Side-chain swaps in an antibody Fv against an LpdD-like protein

The target is the LpdD-like chaperone-like domain-containing protein of Ammoniphilus oxalaticus, possibly just one domain of it.

Target sequence: MVFDVQKLGDDYVFVITGGKAHIGASATAYYYEDQLQVEGVALPRHKEWELARELALQAAEQLGVTVTVVMGIHVDQASREMIDSIIVFVRQEMNRQLVKVGNASS

Starting Fv, with VH and VL each numbered sequentially: VH: QVQLVESGPGLVQPSQSLSITCTVSGFILAYANIHWVRQSPGKGLEWLGVITFDGEKHYNAAFISRLSITKDNSKSQVFFKMNSLQPNDTAVYYCDRSHTQRRPLDYWGQGTLVTVSA VL: DVLMTQSPLSLPVSLGDQASISCRSSQTLLDSDGNNYLEWYLQKPGQSPKLLIYKASNRYYGVPDRFSGSGSGTDFTLKISRVEAEDLGVYYCFQSLQYPRTFGGGTKLEIK

Computed backbone of the complex, before any changes:
Amino acid sequence: MVFDVQKLGDDYVFVITGGKAHIGASATAYYYEDQLQVEGVALPRHKEWELARELALQAAEQLGVTVTVVMGIHVDQASREMIDSIIVFVRQEMNRQLVKVGNASS
Amino acid sequence: QVQLVESGPGLVQPSQSLSITCTVSGFILAYANIHWVRQSPGKGLEWLGVITFDGEKHYNAAFISRLSITKDNSKSQVFFKMNSLQPNDTAVYYCDRSHTQRRPLDYWGQGTLVTVSA
Amino acid sequence: DVLMTQSPLSLPVSLGDQASISCRSSQTLLDSDGNNYLEWYLQKPGQSPKLLIYKASNRYYGVPDRFSGSGSGTDFTLKISRVEAEDLGVYYCFQSLQYPRTFGGGTKLEIK
Repeated sequence: MVFDVQKLGDDYVFVITGGKAHIGASATAYYYEDQLQVEGVALPRHKEWELARELALQAAEQLGVTVTVVMGIHVDQASREMIDSIIVFVRQEMNRQLVKVGNASS
Repeated sequence: QVQLVESGPGLVQPSQSLSITCTVSGFILAYANIHWVRQSPGKGLEWLGVITFDGEKHYNAAFISRLSITKDNSKSQVFFKMNSLQPNDTAVYYCDRSHTQRRPLDYWGQGTLVTVSA
Repeated sequence: DVLMTQSPLSLPVSLGDQASISCRSSQTLLDSDGNNYLEWYLQKPGQSPKLLIYKASNRYYGVPDRFSGSGSGTDFTLKISRVEAEDLGVYYCFQSLQYPRTFGGGTKLEIK
């Protein structure tokens, strides 16, 4: 599992890949008129889109900037247990990255 | 609808401690930095300190010996304590929010007046 | 600590005038990321301060375009192209580059 974190001006892009990686979903969360919004593309199964959306909203709320999450996780014949473990790991790693980003600038 | 509300004692006797609670709503406290600022007629706005989203603290050096900021994320509350108050600590005390990367103090409480009797 | 010095302390104006407020910092506010970490706040009578400008020149949501911020490094200016009654109050600059955060002393915008 790889988290690639890119700064784009003041904003962030998180690229989250695993297994036979290809783009499966993207989500962009942003503030418009001081309200948090999210837009996305659901090329993959429903679960990848839901996780990408969740992570983009979390990151944008915490960082206060526009955040795009691009997710491509594909594991051939993954068990339900493996999928759940991947989701838990991805959520934990996002938390870790947000702490790292939050502490670096101040 | 982001909101911060300070609750303090109003009047404090000299050399006593000040405790103020900042109660927040409309955002997740665990994701935010909460700053404390006071305003007095003689000194304008003074930044006192911050508790960051992950619980780290930074204090203004002038206050570090007598200032403590803590929080309880589950209660959406931040606690400000300052010891050894004197009359020149009379001020309106604010709690303020910032995001962890977007640094401005984008939401302020209404403030609570603390008067230290002479 | 970063010292923030505002001028003037008081700025009497007539409605419709242009107003210009200066803020100087004792150290550069330009960070290695290319941003100037300088904010402007307005405190209207009886209210808490409200964010107007962040990163020297960006208007916060809901702030009219008659407000503009400029400057870089140690010298910053807030301009109001045509002062309205709702603009009266005390303007503060604030640096968010480093801890401790610090405010300027304020500029009171008042009629006449």

Every structure and outcome here comes from computation, and none from experiment.

1. The first trial, VH I28→F with VL K55→S/Y61→F, is far inferior by the score to the starting design, the running best for now. Originally VH I28 grazes target E61, VL K55 forms a salt bridge with target D10, and VL Y61 rests against target E33 and D34. The variant has no reliable pose. Serine cannot replace the lysine's charge, one possible cost among the three swaps.

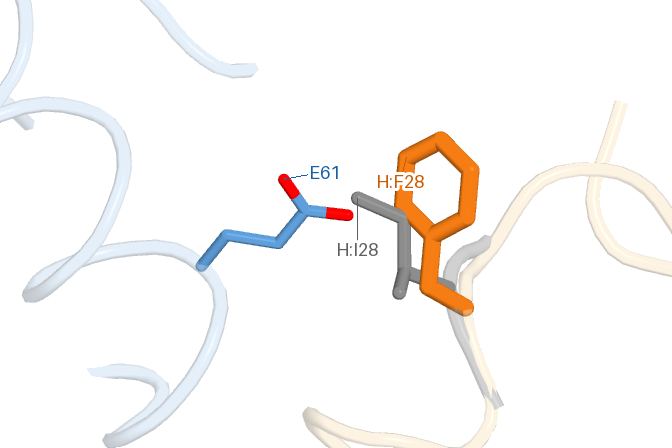
VH I28→F near target E61, overlaid on the earlier pose, with the old side chain gray, the new one orange and target residues blue. In every panel, a dashed line is a polar contact in that particular model; only those that persist from model to model count as bonds in the text.

2. VH F53→L/R102→K with VL Y61→R also scores as far inferior. In CDR-H2, the VH F53 ring lies against target Q62, V99 and G102, a surface that leucine may cover less fully. VH R102 hydrogen-bonds to target L63 through its backbone, which lysine could also do. Without a trustworthy pose, the cause stays open.

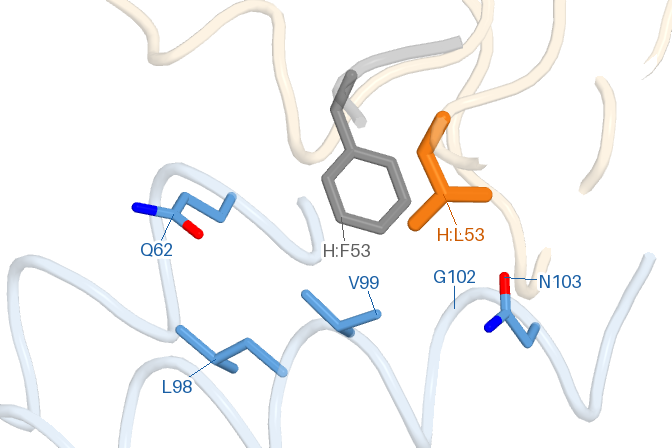
VH F53→L beside target Q62, L98, V99, G102 and N103.

3. With VH H99→Y/Y107→W, the score is much inferior to the running best. Both sit in CDR-H3. VH H99 nestles against target Y31, L63 and G64 and hydrogen-bonds to the backbone of target E61, while VH Y107 hydrogen-bonds to target D34. The variant cannot be placed with confidence, and either larger ring could be responsible.

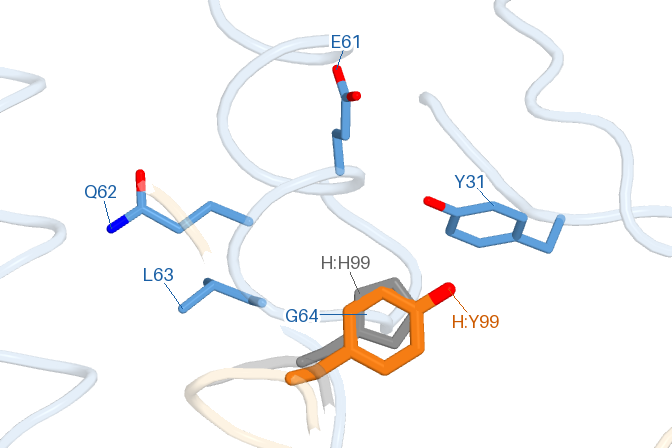
VH H99→Y among target Y31, E61, Q62, L63 and G64.

4. Pairing VH H99→T with VL Y61→R gives a far inferior score, again without a dependable pose. Both a larger and a smaller replacement for VH H99 have now fared badly, suggesting that histidine's compact, polar ring suits this spot. Each came with another swap, however, and VL Y61→R was also part of trial 2.

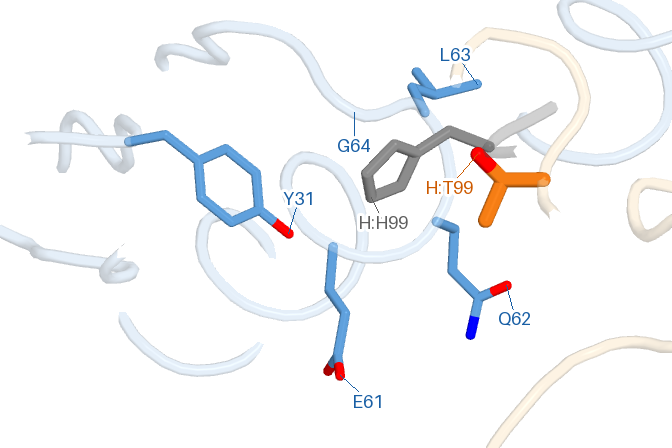
VH H99→T with target Y31, E61, Q62, L63 and G64.

5. VH T100→Q with VL Y99→S is inferior by a wide margin. VH T100 lies against target Q62 and hydrogen-bonds to its backbone, and VL Y99 in CDR-L3 touches target S106. No credible pose emerges. Glutamine may be too long for such a close backbone approach, and serine gives up a ring's worth of surface.

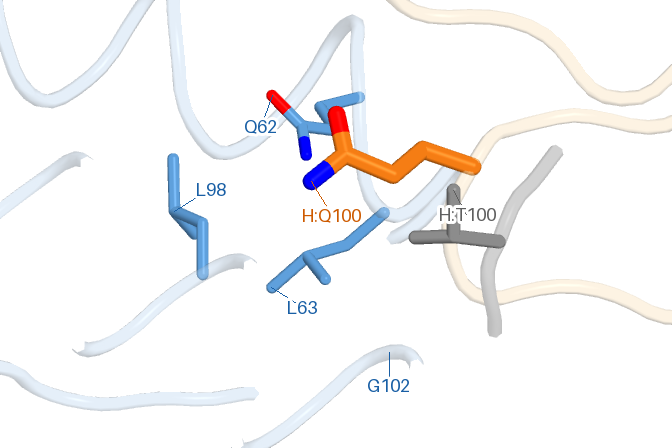
VH T100→Q overlaid on the earlier pose, near target Q62, L63, L98 and G102.

6. The score rates VH Y31→M with VL Y60→R far inferior. In CDR-H1, VH Y31 spreads across Q58, E61 and Q62 of a target helix, whereas VL Y60 only brushes target D34. The new pose is too uncertain to read, but flexible methionine may be a poor substitute for a flat ring.

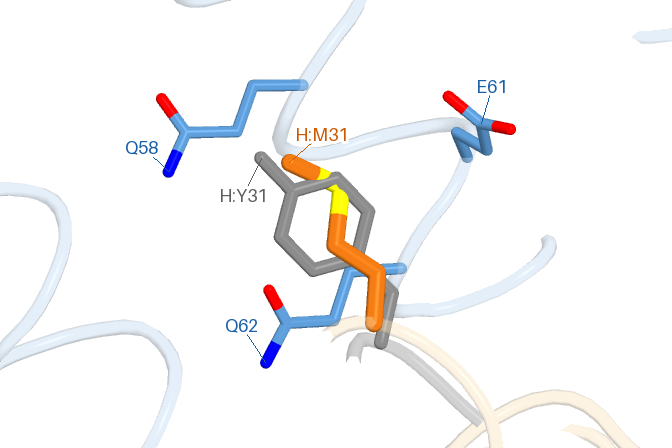
VH Y31→M against target Q58, E61 and Q62.

7. VH I28→T/Q101→G/R102→Y is superior by the score and becomes the running best. Where isoleucine hardly met target E61, VH T28 hydrogen-bonds to it through both backbone and side chain, a hydroxyl being a natural partner for a carboxylate. VH G101 gives up glutamine's contacts with target Y12, V101 and S105 but keeps the backbone bond to target L63. VH Y102, like the arginine before it, bonds to that backbone and leans on target G64. Elsewhere, VH R103 gains packing on target S106, while VL Y99 loses it and VH F53 leaves target G102. Threonine offers the clearest chemical explanation, but the three swaps share the credit.

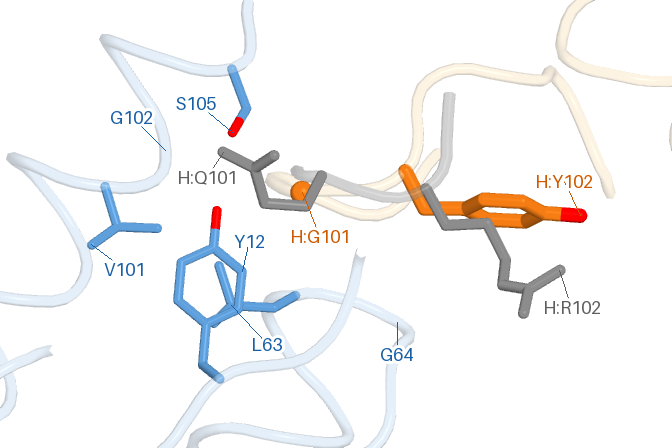
VH Q101→G/R102→Y with target Y12, L63, G64, V101, G102 and S105.

8. Against this new running best, VH Y31→T/T100→H with VL N35→K scores as far inferior. Lysine might seem a good match for target D10, which VL N35 now only skims, but there is no reliable pose to show a salt bridge. Both VH swaps alter residues that meet target Q62, and could outweigh any benefit.

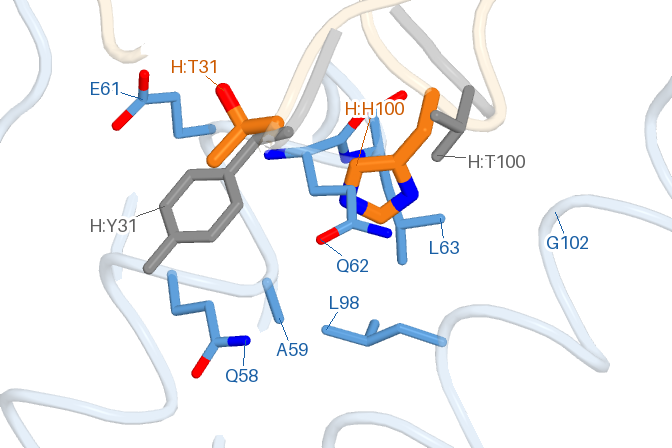
VH Y31→T/T100→H overlaid on the earlier pose, near target Q58, E61, Q62 and L63.

9. VH T28→K/F53→L comes out far inferior by the score. VH K28 keeps the backbone bond to target E61 but loses threonine's side-chain bond, and forms no salt bridge despite its charge. VH L53 still touches target Q62 but no longer target V99, and VH T100 stops packing on target Q62. A new salt bridge from VL D33 to target K7, and VL K55 packing on target D10, apparently cannot make up for the looser fit against the helices.

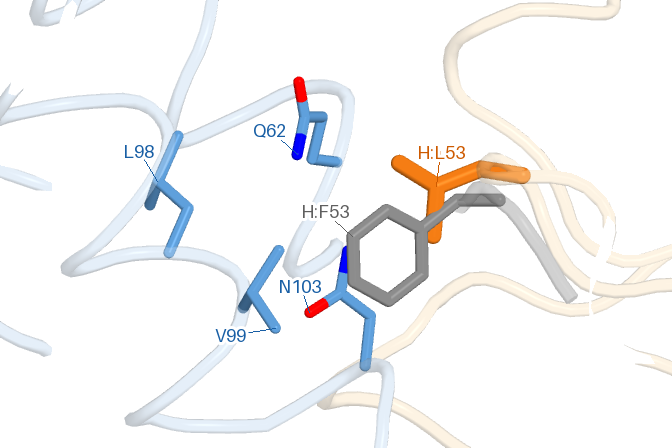
VH F53→L with target Q62, L98, V99 and N103.

10. By the score, VH Y31→W/Y107→T with VL N35→E is inferior. VH W31 preserves the packing on target Q58, E61 and Q62, so another aromatic ring can fit there. VH T107 loses contact with target D34, and VL E35 brings a negative charge close to target D10, which probably repels it. VH Y102 also loses its backbone bond to target L63, VH F53 leaves target Q62, and VL Y61 shifts from target E33 to target Y31.

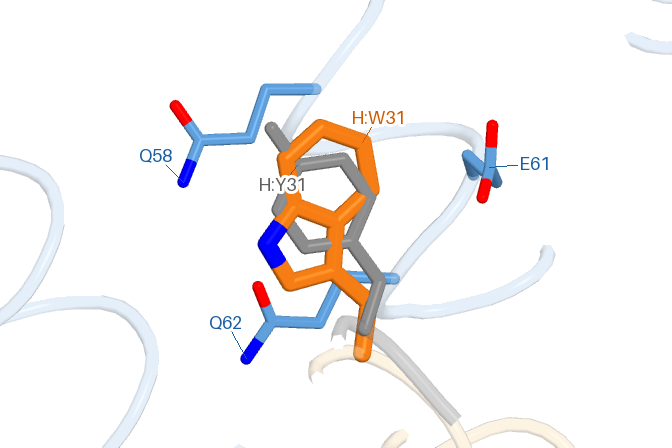
VH Y31→W across target Q58, E61 and Q62.

11. The trial of VH G101→Y/R103→L with VL Y61→T ends with a far inferior score. In the running best, VH R103 hydrogen-bonds to the backbone of target S105, which a leucine side chain cannot do. The other swaps add bulk beside target L63 and remove the ring lying on target E33 and D34. Any of these could explain why no firm pose is found.

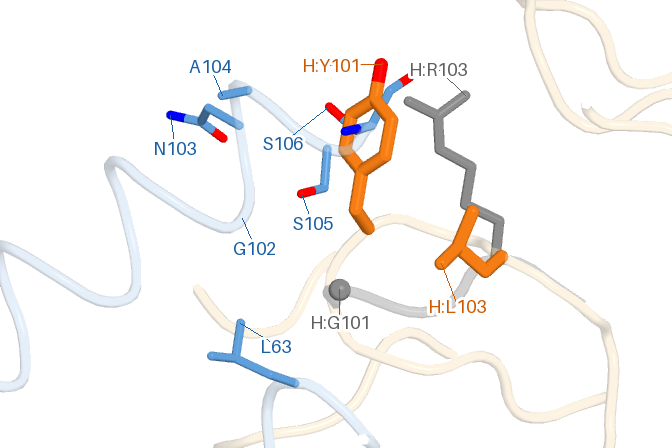
VH G101→Y/R103→L overlaid on the earlier pose, near target L63 and G102 through S106.

12. VH Y31→G/Y107→F with VL L97→T proves far inferior by the score, and its placement is unreliable. Glycine leaves no side chain to cover the target helix, and phenylalanine lacks the hydroxyl for bonding to target D34. VL L97 has only a glancing contact with target S106, making the lost VH Y31 ring a likelier suspect.

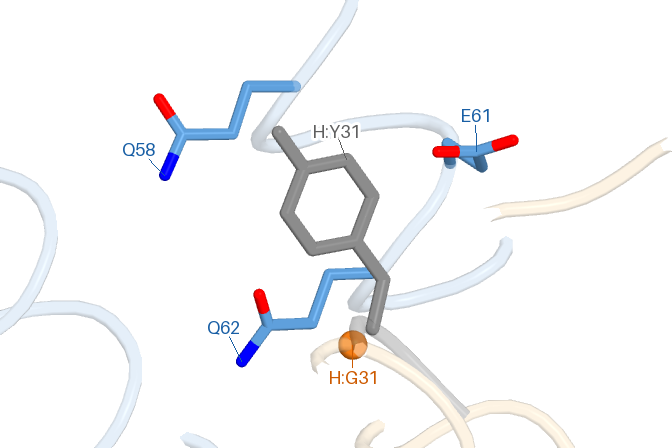
VH Y31→G beside target Q58, E61 and Q62.

13. For VH F27→W/R103→M with VL Y99→H, the score is again much inferior. VH F27 and VL Y99 sit at the fringe, just reaching target E61 and S106 respectively. Methionine, like leucine, cannot supply arginine's hydrogen bond to target S105. That is a plausible link to trial 11, although neither variant has a pose firm enough to confirm it.

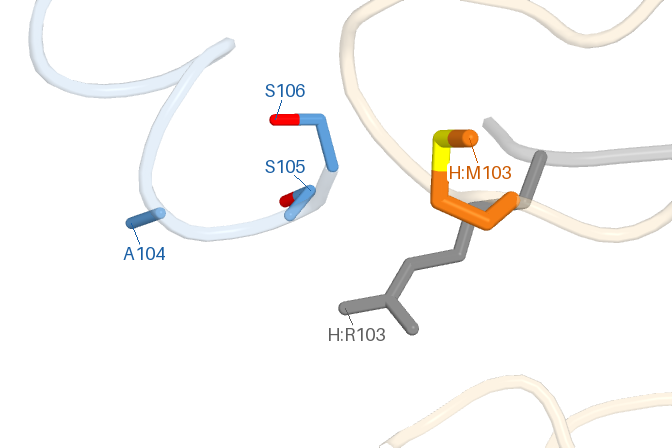
VH R103→M near target A104, S105 and S106.

14. Swapping VH T28→N/T100→L/G101→D yields a far inferior score. These positions hydrogen-bond to target E61, Q62 and L63 in turn, at the end of the helix. Their backbone bonds could in principle survive, but both threonine hydroxyls are gone and aspartate brings a charge into close quarters. The modelling settles on no convincing arrangement.

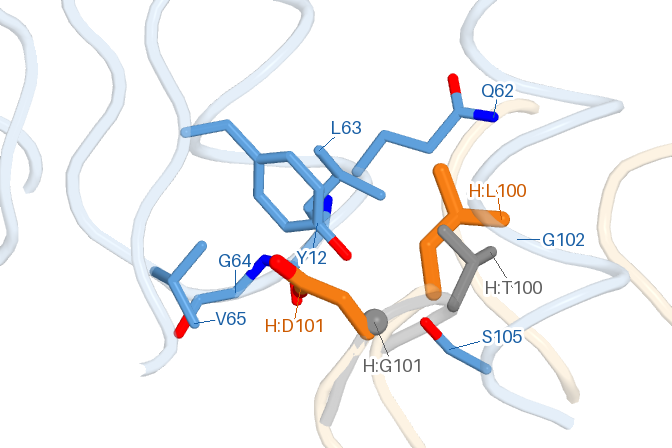
VH T100→L/G101→D overlaid on the earlier pose, near target Y12, Q62, L63, G64 and S105.

15. VH F27→M/Y31→L/G101→M is far inferior to the running best by the score. CDR-H1 loses two rings near target E61, and no dependable pose remains. Leucine's failure to stand in for VH Y31 would suggest that greasiness alone is insufficient there, though either methionine could contribute.

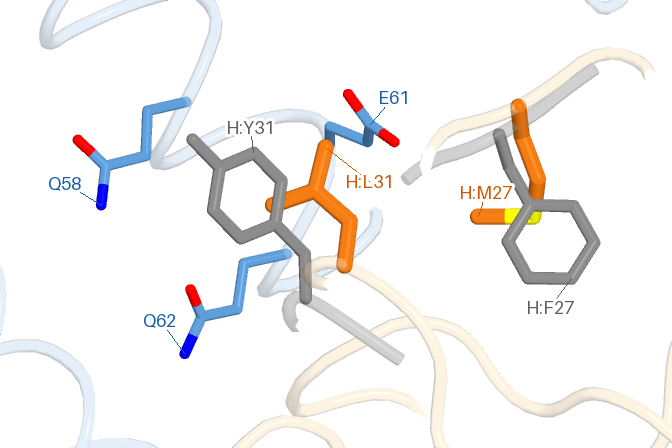
VH F27→M/Y31→L overlaid on the earlier pose, beside target Q58, E61 and Q62.

16. The score for VH Y31→K/G101→E is far inferior too. Lysine could in theory pair with target E61, but no trustworthy pose supports this. Every variant with a non-aromatic residue at VH 31 has lost its pose. Size alone is unlikely to explain a problem with VH E101, since the similarly sized glutamine fitted in the starting design, but its charge might.

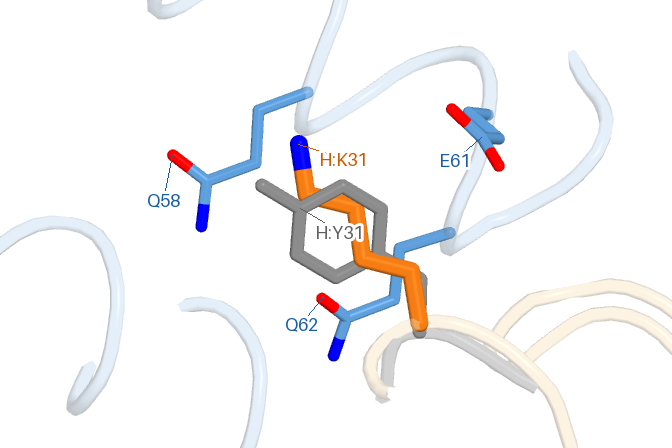
VH Y31→K overlaid on the earlier pose, facing target Q58, E61 and Q62.

17. VH Y107→W with VL Y60→D is superior by the score and becomes the running best. VH W107 only grazes target D34, losing tyrosine's hydrogen bond, and VL D60 has no lasting target contact. VL Y61 gives up packing on target D34 but gains a hydrogen bond to target E33, while VH R103 stops packing on target S106. The new bond may help, but the contacts do not fully explain the gain. Since VH Y107→W also appeared in trial 3, that loss more likely reflects VH H99→Y or the different background.

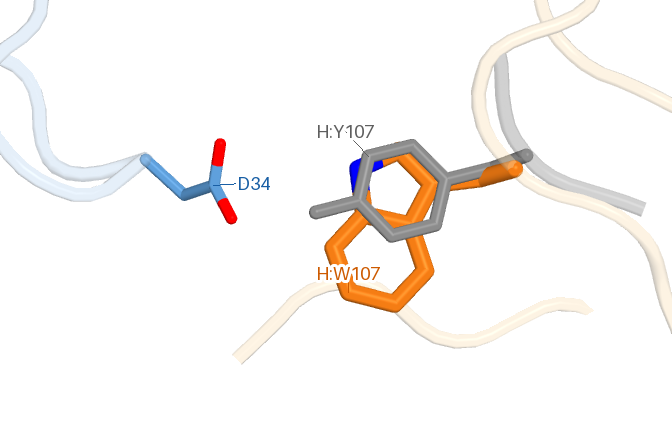
VH Y107→W next to target D34.

The overall best design carries VH I28→T/Q101→G/R102→Y/Y107→W and VL Y60→D. It is far superior to the start by the score, and its interface is predicted with moderate confidence.

Final Fv: VH: QVQLVESGPGLVQPSQSLSITCTVSGFTLAYANIHWVRQSPGKGLEWLGVITFDGEKHYNAAFISRLSITKDNSKSQVFFKMNSLQPNDTAVYYCDRSHTGYRPLDWWGQGTLVTVSA VL: DVLMTQSPLSLPVSLGDQASISCRSSQTLLDSDGNNYLEWYLQKPGQSPKLLIYKASNRDYGVPDRFSGSGSGTDFTLKISRVEAEDLGVYYCFQSLQYPRTFGGGTKLEIK

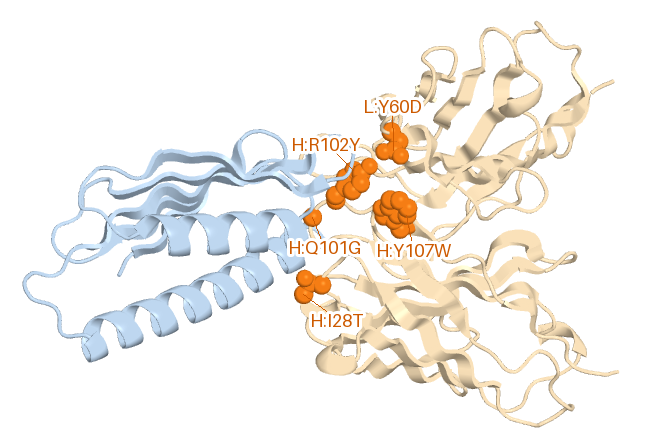
The final complex, with the target pale blue, the Fv pale orange and the side chains that differ from the start as orange spheres.

For this target, the predictions favor a binder centred on the helix end spanning target Q58 to G64. They favor a small hydroxyl side chain at VH 28 for target E61, an aromatic ring at VH 31 across the helix, and phenylalanine at VH 53 against target V99. In CDR-H3, they favor histidine at VH 99 and threonine at VH 100, followed by glycine and tyrosine, whose backbones bond to target L63. Arginine at VH 103 supplies a hydrogen bond to target S105.

At the target's acidic loops, the predictions favor lysine at VL 55 for target D10 and tyrosine at VL 61 for target E33, while a hydrogen bond to target D34 appears dispensable. They disfavor non-aromatic residues at VH 31, bulkier ones at VH 100, nonpolar ones at VH 103, and acids at VH 101 or beside target D10. Because every trial combined swaps, each single-position preference remains an inference.